The target was a YbaK/aminoacyl-tRNA synthetase-associated domain-containing protein from an unclassified Candidatus Micrarchaeota archaeon. Its binding site combined strands, loops and parts of helices, offering hydrophobic side chains, exposed backbone and some charged groups.

Target sequence: MGEEQFNEIKRVLDSLSVAYEVIEHEAVRTSEEAAAVRGTRLSQGVKAMVIRIKAGGKKVFLVAALPADRRVDLAKLAERLKGELKLARPEEILEVTGCEVGGVPPLGHGLPILFDSSIFAEPEVEFNAGLKTRSIKVSSEGLRKAFESIGAAEFDLASSS

The starting binder was a 126-residue nanobody: QVQLQESGGGLVQAGGSLRLSCAASERTLSKYIMGWFRQGPGKEREFAAAIYWNGRIPYYADSVKGRFTISRDNDKNTVYLQMNSLKPDDTAVYYCAALSQLNVVNFFDPSAYAYWGQGTQVTVSS

Predicted complex (target, then binder):
Amino acid sequence: MGEEQFNEIKRVLDSLSVAYEVIEHEAVRTSEEAAAVRGTRLSQGVKAMVIRIKAGGKKVFLVAALPADRRVDLAKLAERLKGELKLARPEEILEVTGCEVGGVPPLGHGLPILFDSSIFAEPEVEFNAGLKTRSIKVSSEGLRKAFESIGAAEFDLASSS
Amino acid sequence: QVQLQESGGGLVQAGGSLRLSCAASERTLSKYIMGWFRQGPGKEREFAAAIYWNGRIPYYADSVKGRFTISRDNDKNTVYLQMNSLKPDDTAVYYCAALSQLNVVNFFDPSAYAYWGQGTQVTVSS
Repeated sequence: MGEEQFNEIKRVLDSLSVAYEVIEHEAVRTSEEAAAVRGTRLSQGVKAMVIRIKAGGKKVFLVAALPADRRVDLAKLAERLKGELKLARPEEILEVTGCEVGGVPPLGHGLPILFDSSIFAEPEVEFNAGLKTRSIKVSSEGLRKAFESIGAAEFDLASSS
Repeated sequence: QVQLQESGGGLVQAGGSLRLSCAASERTLSKYIMGWFRQGPGKEREFAAAIYWNGRIPYYADSVKGRFTISRDNDKNTVYLQMNSLKPDDTAVYYCAALSQLNVVNFFDPSAYAYWGQGTQVTVSS
């Protein structure tokens, strides 16, 4: 559970010759806990929010990736996608990503990805890499290359401060 | 450039099976949601099936659910449509198409897809 997604992240980064560090740590449940255990600022974290939308009579899932110290603006997203949005439930998250809540990475899960460019305000970023006990640290430029290589789309996701 | 090429169409008796293939340009499956559409005689092009590149989430039109299976082989950059229990109403040109991740909520709408194959004819005789 989560190892397949971790390996996929590494495959993408390796294919682009992007350097990264793998960090193993105790299980974390919140972005604040993750920042503390990794010894980094909350703003360096990239969180992945699994969004559920009804479309065409089906449930559609995507990942919204943004800085861990920001909140996703569901109203902006709902307006762009013209649908009723909810955060996916834990059982749905596991089913569609292969990861548990708290372990979902911003890429490597195979869902459509929308990302907020404010991620790249930090020169280095980090995220849970498929498992609650494992993180990846990488340059924000490297993460941008990874997103572009897999067709992820930039979108203004974050709430106004 | 995204390039898509369908194959595997043909004539089949009602109740029979066919497997369609869509060969995609390198890395197309890693960047796009892949869909199958069909256009029957005198009808509009309609959604049949779509799949995320990881294979975890397939979508089907109600008219084909339980009879058709969409799948993918990432190593071959190929998407398949296995069509079982075929009916005369399944007679159509079948098209493979690629959808940007930004447009995922419109997976059922042919106007949302940026790239299309040339199509392959499937004819189901009674």

Residues are numbered sequentially along each chain, not by an antibody scheme. All structures and binding changes were computed predictions, and none was confirmed by measurement. Each variant was made from, and compared with, the best design so far, called the reference.

## Variant 1: N106->R and F107->L

In the binder's CDR3, N106 had no steady target contact, while F107 lay against target K58 and V60. Against the starting design, this variant won on predicted affinity and became the reference.

R106 also found no steady partner, and L107 kept only V60. Nearby, binder Q101, L102 and F108 gained contacts with target G151, F155 and K58, respectively, although CDR2 lost some packing. CDR3 may have settled more favorably, but neither mutation could be credited alone.

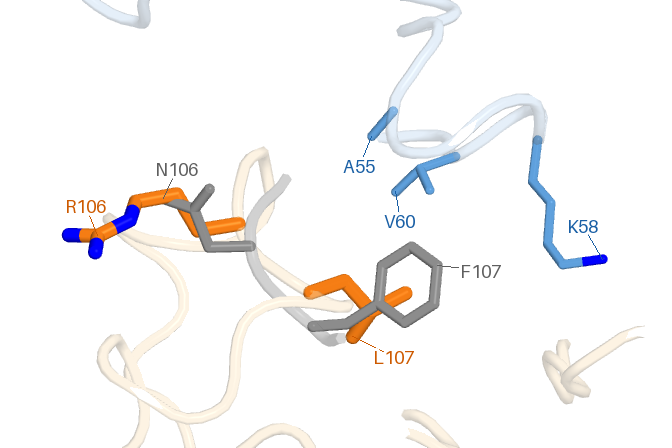
F107->L and N106->R with target A55, K58 and V60; old side chains are gray, new ones orange and target residues blue. The close-ups each come from a single predicted structure, whose polar contacts are dashed; the discussion ignores those that don't recur across predictions.

## Variant 2: Y59->F

Y59 in CDR2 touched target V60 and hydrogen-bonded to the backbone of target F61. The mutation was a predicted regression from the reference. F59 still met V60 but had no hydroxyl, so the missing hydrogen bond was the likely cost.

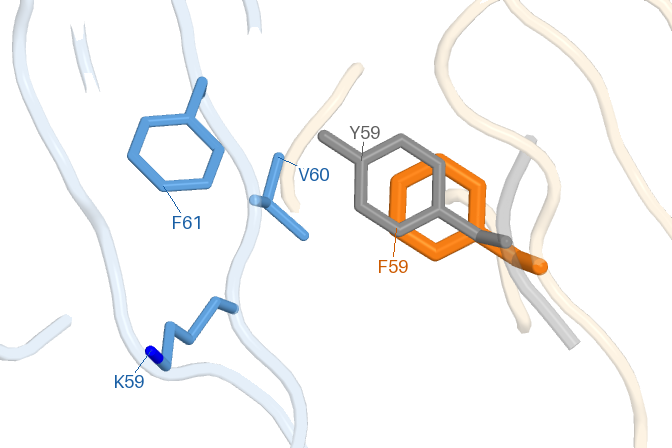
Y59->F beside target K59, V60 and F61.

## Variant 3: S30->P and V104->L

S30 in CDR1 grazed target S149 and I150, and V104 in CDR3 rested on target L62 and P112. The variant was predicted to keep roughly the affinity of the reference and was not carried forward.

P30 lay against target I150, while L104 reached target I53, V60 and L62. CDR2 gained hydrogen bonds, but binder positions 33, 52 and 104 all lost target P112. Gains and losses may have cancelled.

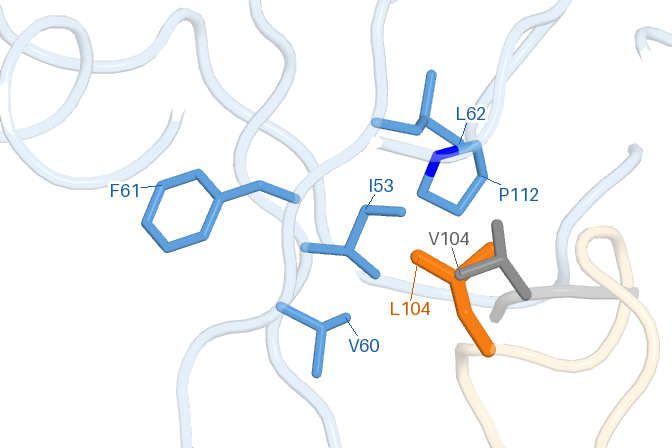
V104->L among target I53, V60, L62 and P112.

## Variant 4: W53->R

W53 in CDR2 leaned on target I150. With arginine there, predicted binding went up, and the variant became the reference.

R53 preserved that packing and added a hydrogen bond to the I150 backbone. Binder Y59 and Q101 also gained bonds to the backbone of target K59 and G151, respectively. Arginine probably suited this helix end because its aliphatic stem could pack while its tip donated a hydrogen bond.

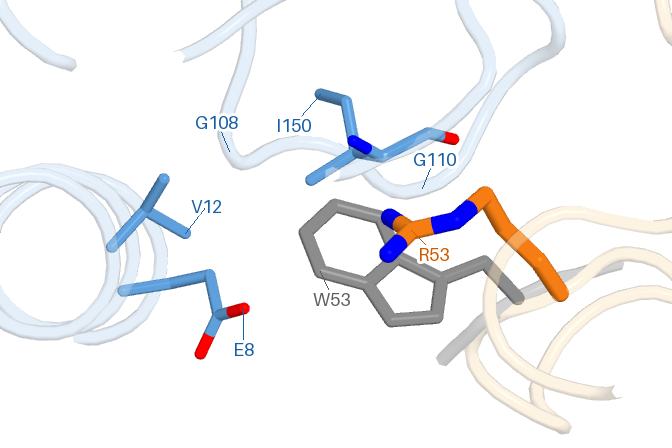
W53->R with target E8, G110 and I150.

## Variant 5: Y52->R and Y59->F

Binder Y52 bonded to the backbone of target F61 and covered target L111 and P112. Binder Y59 bonded to the backbone of target K59 and touched V60. Judged against the reference, the pair conferred greatly diminished predicted binding.

R52 only brushed the surface, both bonds disappeared, and binder R53 shifted away from target I150. Because Y59->F alone had cost less in an earlier reference, losing the ring and hydroxyl at position 52 probably added to the damage.

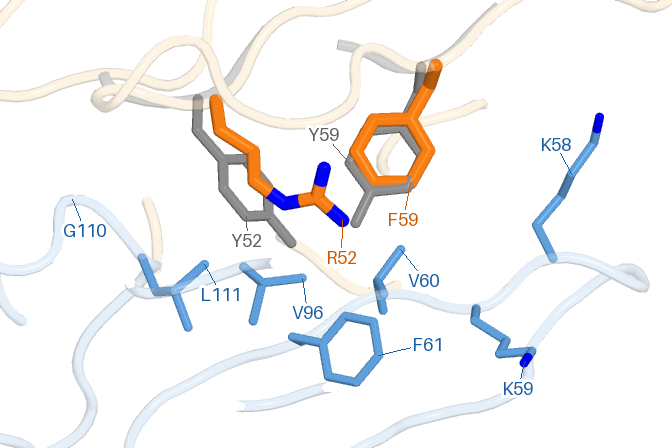
Y52->R and Y59->F with target K59, V60, F61 and L111.

## Variant 6: V104->K

Binder V104 sat against target L62 and P112. Following the mutation, computed affinity decreased sharply. K104 could not be placed reliably, so its contacts were unknown. A plausible reason for the loss was the cost of bringing a charge onto a nonpolar patch.

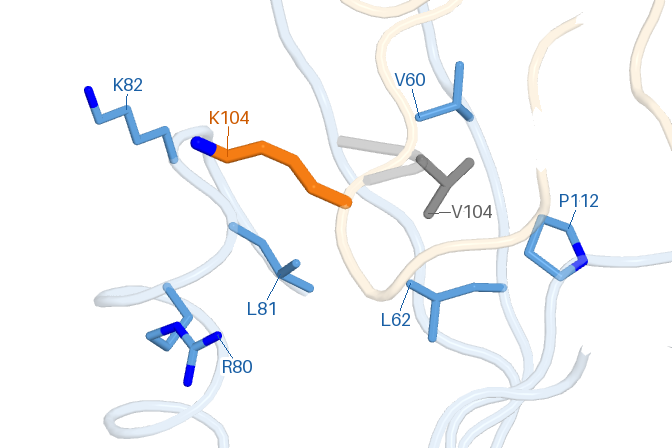
V104->K with target V60, L62, L81 and P112.

## Variant 7: P58->T and D109->E

Neither P58 in CDR2 nor D109 in CDR3 touched the target consistently. The variant beat the reference on predicted affinity, and both mutations were carried forward.

The new side chains also lacked steady contacts, although binder Y59 gained packing against target K58. Replacing proline may have let its neighbor adjust, but the contacts did not establish a cause or separate the two mutations.

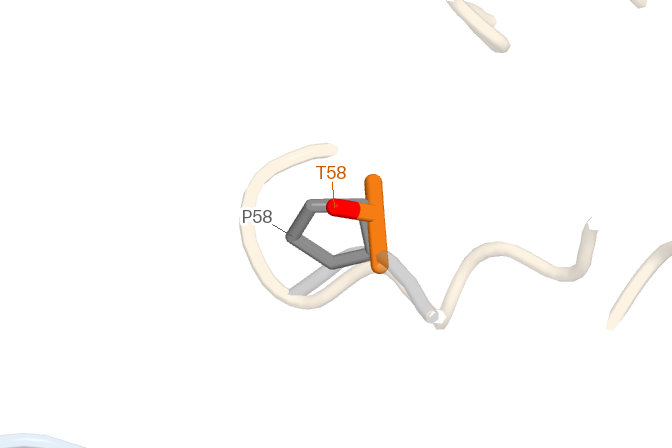
P58->T, with no target residue near enough to be drawn.

## Variant 8: V104->M

Binder V104 still occupied the patch formed by target L62 and P112. Methionine was a predicted step back from the reference. M104 kept both contacts and added target V60, so lost packing did not explain the result. A long, flexible side chain may have been costlier to hold in place than a branched one.

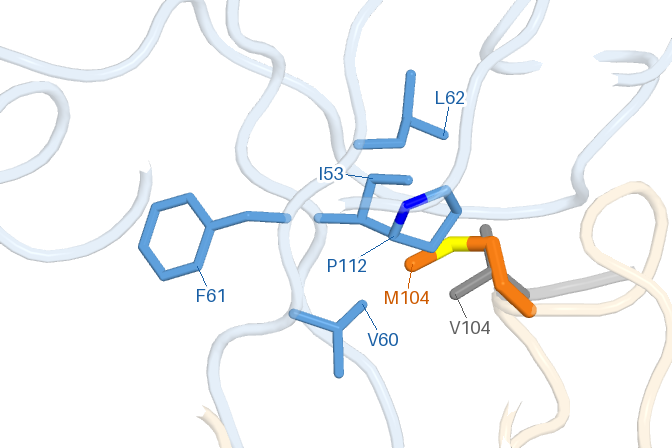
V104->M among target V60, L62 and P112.

## Variant 9: N54->R and F108->G

N54 in CDR2 bonded to the backbone of target H109 and touched G110. F108 in CDR3 spanned target A55, G56, K58 and V60. The variant was predicted to lose affinity.

R54 exchanged the backbone bond for salt bridges with target E4 and E8, but approached the like charge of target R11. G108 made no steady contact, and binder D62 lost its salt bridge to target K58. The new charge pairs apparently could not repay these combined losses.

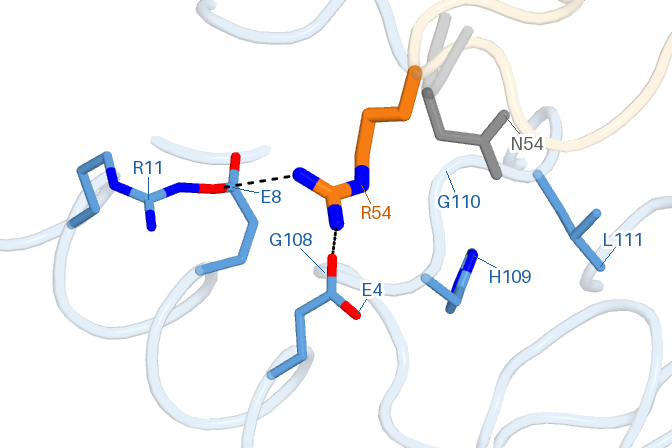
N54->R with target E4, E8, R11, H109 and G110.

## Variant 10: R53->K and I57->L

In CDR2, R53 held target I150 by packing and a backbone bond, while I57 touched target V96 and L111. With both mutations, modelled binding went down.

K53 kept the bond but packed against target G110 instead, and L57 exchanged target L111 for F61. Lysine may have fitted the helix end less well than arginine, though either mutation could have been responsible.

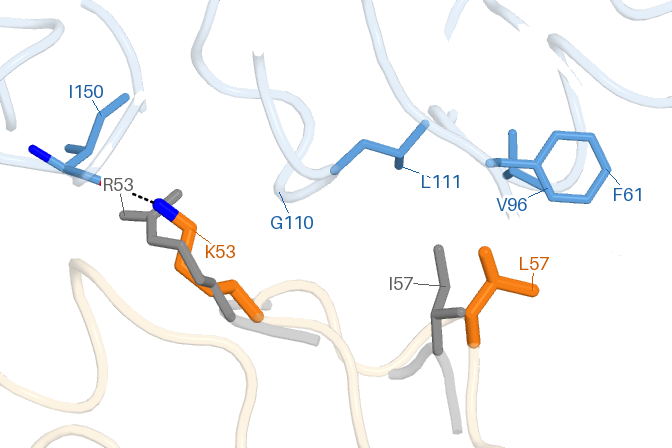
R53->K and I57->L with target F61, V96, G110, L111 and I150.

## Variant 11: L102->F

L102 in CDR3 lay on target A153 and F155. The mutation conferred no appreciable change in predicted binding, and leucine was retained. F102 met the same residues, suggesting that either hydrophobic side chain covered this patch adequately.

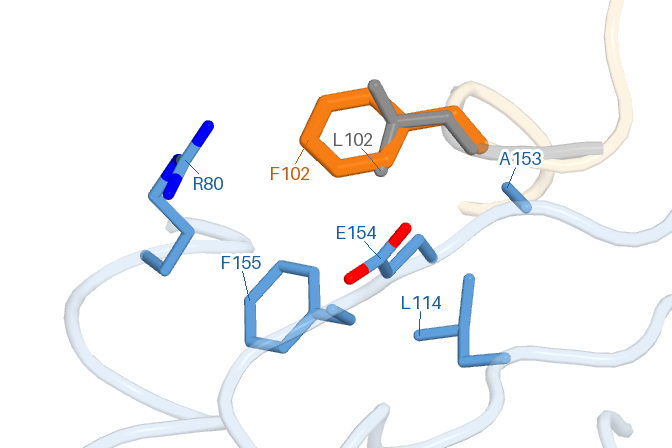
L102->F beside target A153, E154 and F155.

## Variant 12: Q101->L and F108->Y

Q101 in CDR3 touched target P112 and G151 and bonded to the target backbone at I113, I150 and G151. Binder F108 covered target A55, G56, K58 and V60. Relative to the reference, predicted affinity fell steeply.

L101 retained only P112, Y108 retained only K58, and CDR1 also lost packing. Leucine's inability to replace the amide's hydrogen bonds probably mattered, but its share could not be separated from that of the reduced ring contact.

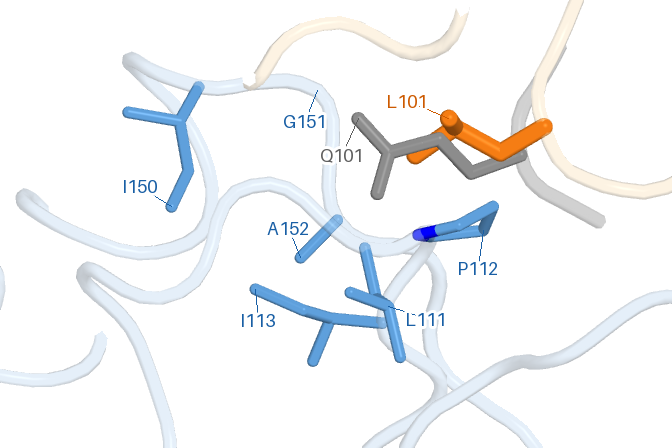
Q101->L with target P112, I113, I150 and G151.

## Variant 13: Y59->H

Binder Y59 now lay against target K58 and V60 and bonded to the backbone of target K59. The variant lost to the reference on predicted affinity. H59 merely skimmed K59 and V60, and binder I57 lost target L111. The smaller ring was probably too short to reproduce tyrosine's packing and bond.

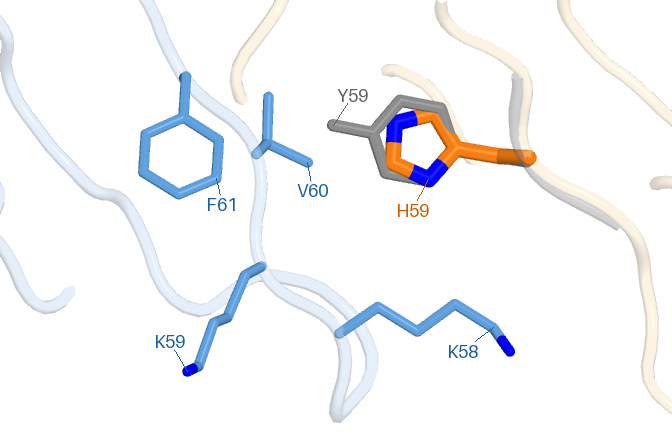
Y59->H beside target K58, K59 and V60.

## Variant 14: Y52->E and R53->T

Binder Y52 engaged target F61, L111 and P112, while binder R53 held target I150. The pair was a large predicted regression from the reference.

E52 kept only P112, and T53 scarcely reached target G110. Both positions lost their backbone bonds, as did binder Y59. Shorter side chains and a charge beside nonpolar residues were likely causes, although neither mutation was tested alone.

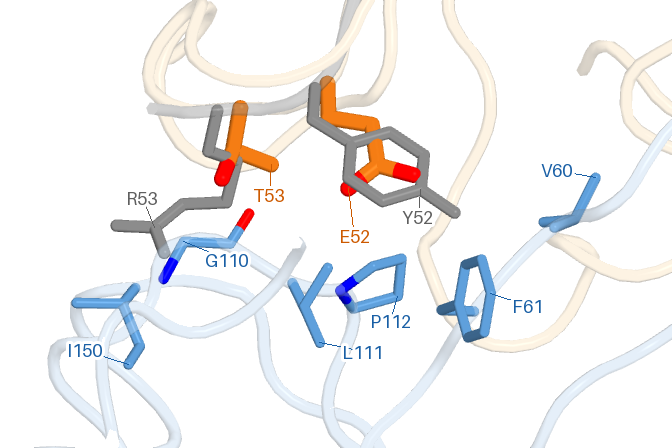
Y52->E and R53->T with target F61, G110, L111, P112 and I150.

## Variant 15: Y59->D

Binder Y59 ran along the target strand from K58 to V60, bonded to its backbone. The variant was predicted to suffer a large loss of affinity.

D59 made only glancing contact with target K58 and K59 and formed no salt bridge, while binder R53 lost its packing against target I150. Aspartate apparently lacked the reach and surface of tyrosine, and the nearby lysines did not compensate.

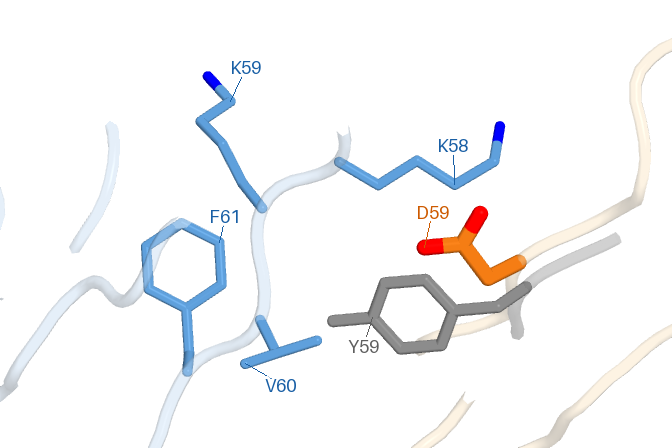
Y59->D beside target K58, K59 and V60.

## Variant 16: I57->R

Binder I57 contacted target V96 and L111. With arginine there, predicted binding stayed about level, and the reference was kept. R57 rested against target F61 instead, suggesting that this position could trade one packing partner for another.

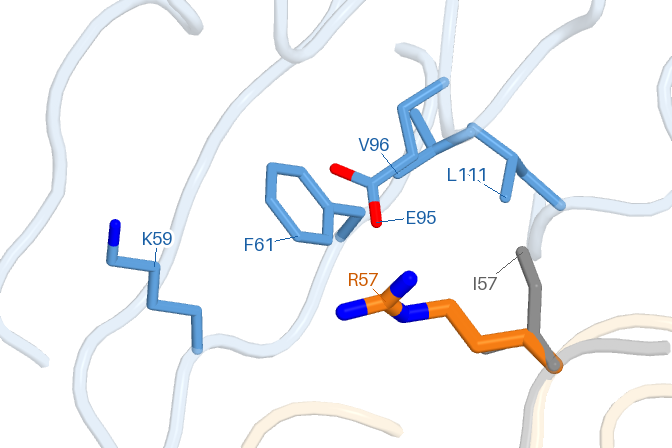
I57->R with target F61, V96 and L111.

## The final design

The best design was variant 7, which carried W53->R, P58->T, N106->R, F107->L and D109->E. Its interface was modelled with confidence, and its predicted binding was far better than that of the starting nanobody.

Final sequence: QVQLQESGGGLVQAGGSLRLSCAASERTLSKYIMGWFRQGPGKEREFAAAIYRNGRITYYADSVKGRFTISRDNDKNTVYLQMNSLKPDDTAVYYCAALSQLNVVRLFEPSAYAYWGQGTQVTVSS

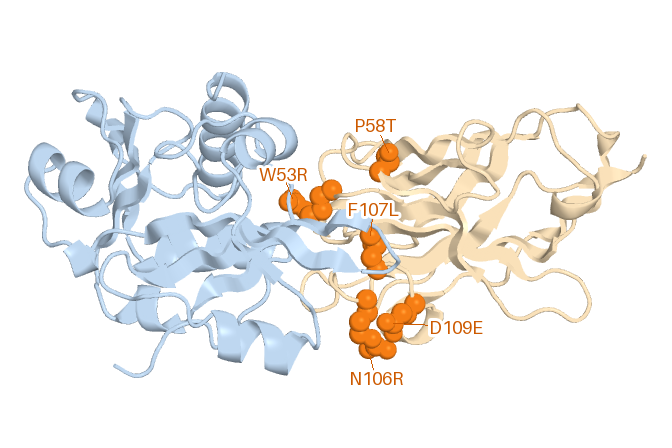
The final complex, with the target pale blue, the binder pale orange and side chains that differ from the start as orange spheres.

The predictions favored a binder that hydrogen-bonded to the target's exposed backbone while packing beside it. The clearest cases were tyrosine at binder position 59, which outperformed phenylalanine, histidine and aspartate, and arginine at 53, which outperformed tryptophan. Tyrosine at 52, asparagine at 54 and glutamine at 101 fitted the same pattern, though their evidence came from paired mutations.

For hydrophobic contact, the predictions favored a branched aliphatic residue at binder position 104, against target L62, and probably phenylalanine at 108. Position 102 accepted leucine or phenylalanine, and 57 accepted isoleucine or arginine. The changes to avoid, on this computed evidence, were charged residues at 59, 104 and probably 52, a long flexible chain at 104, and the loss of side chains that reached the target backbone.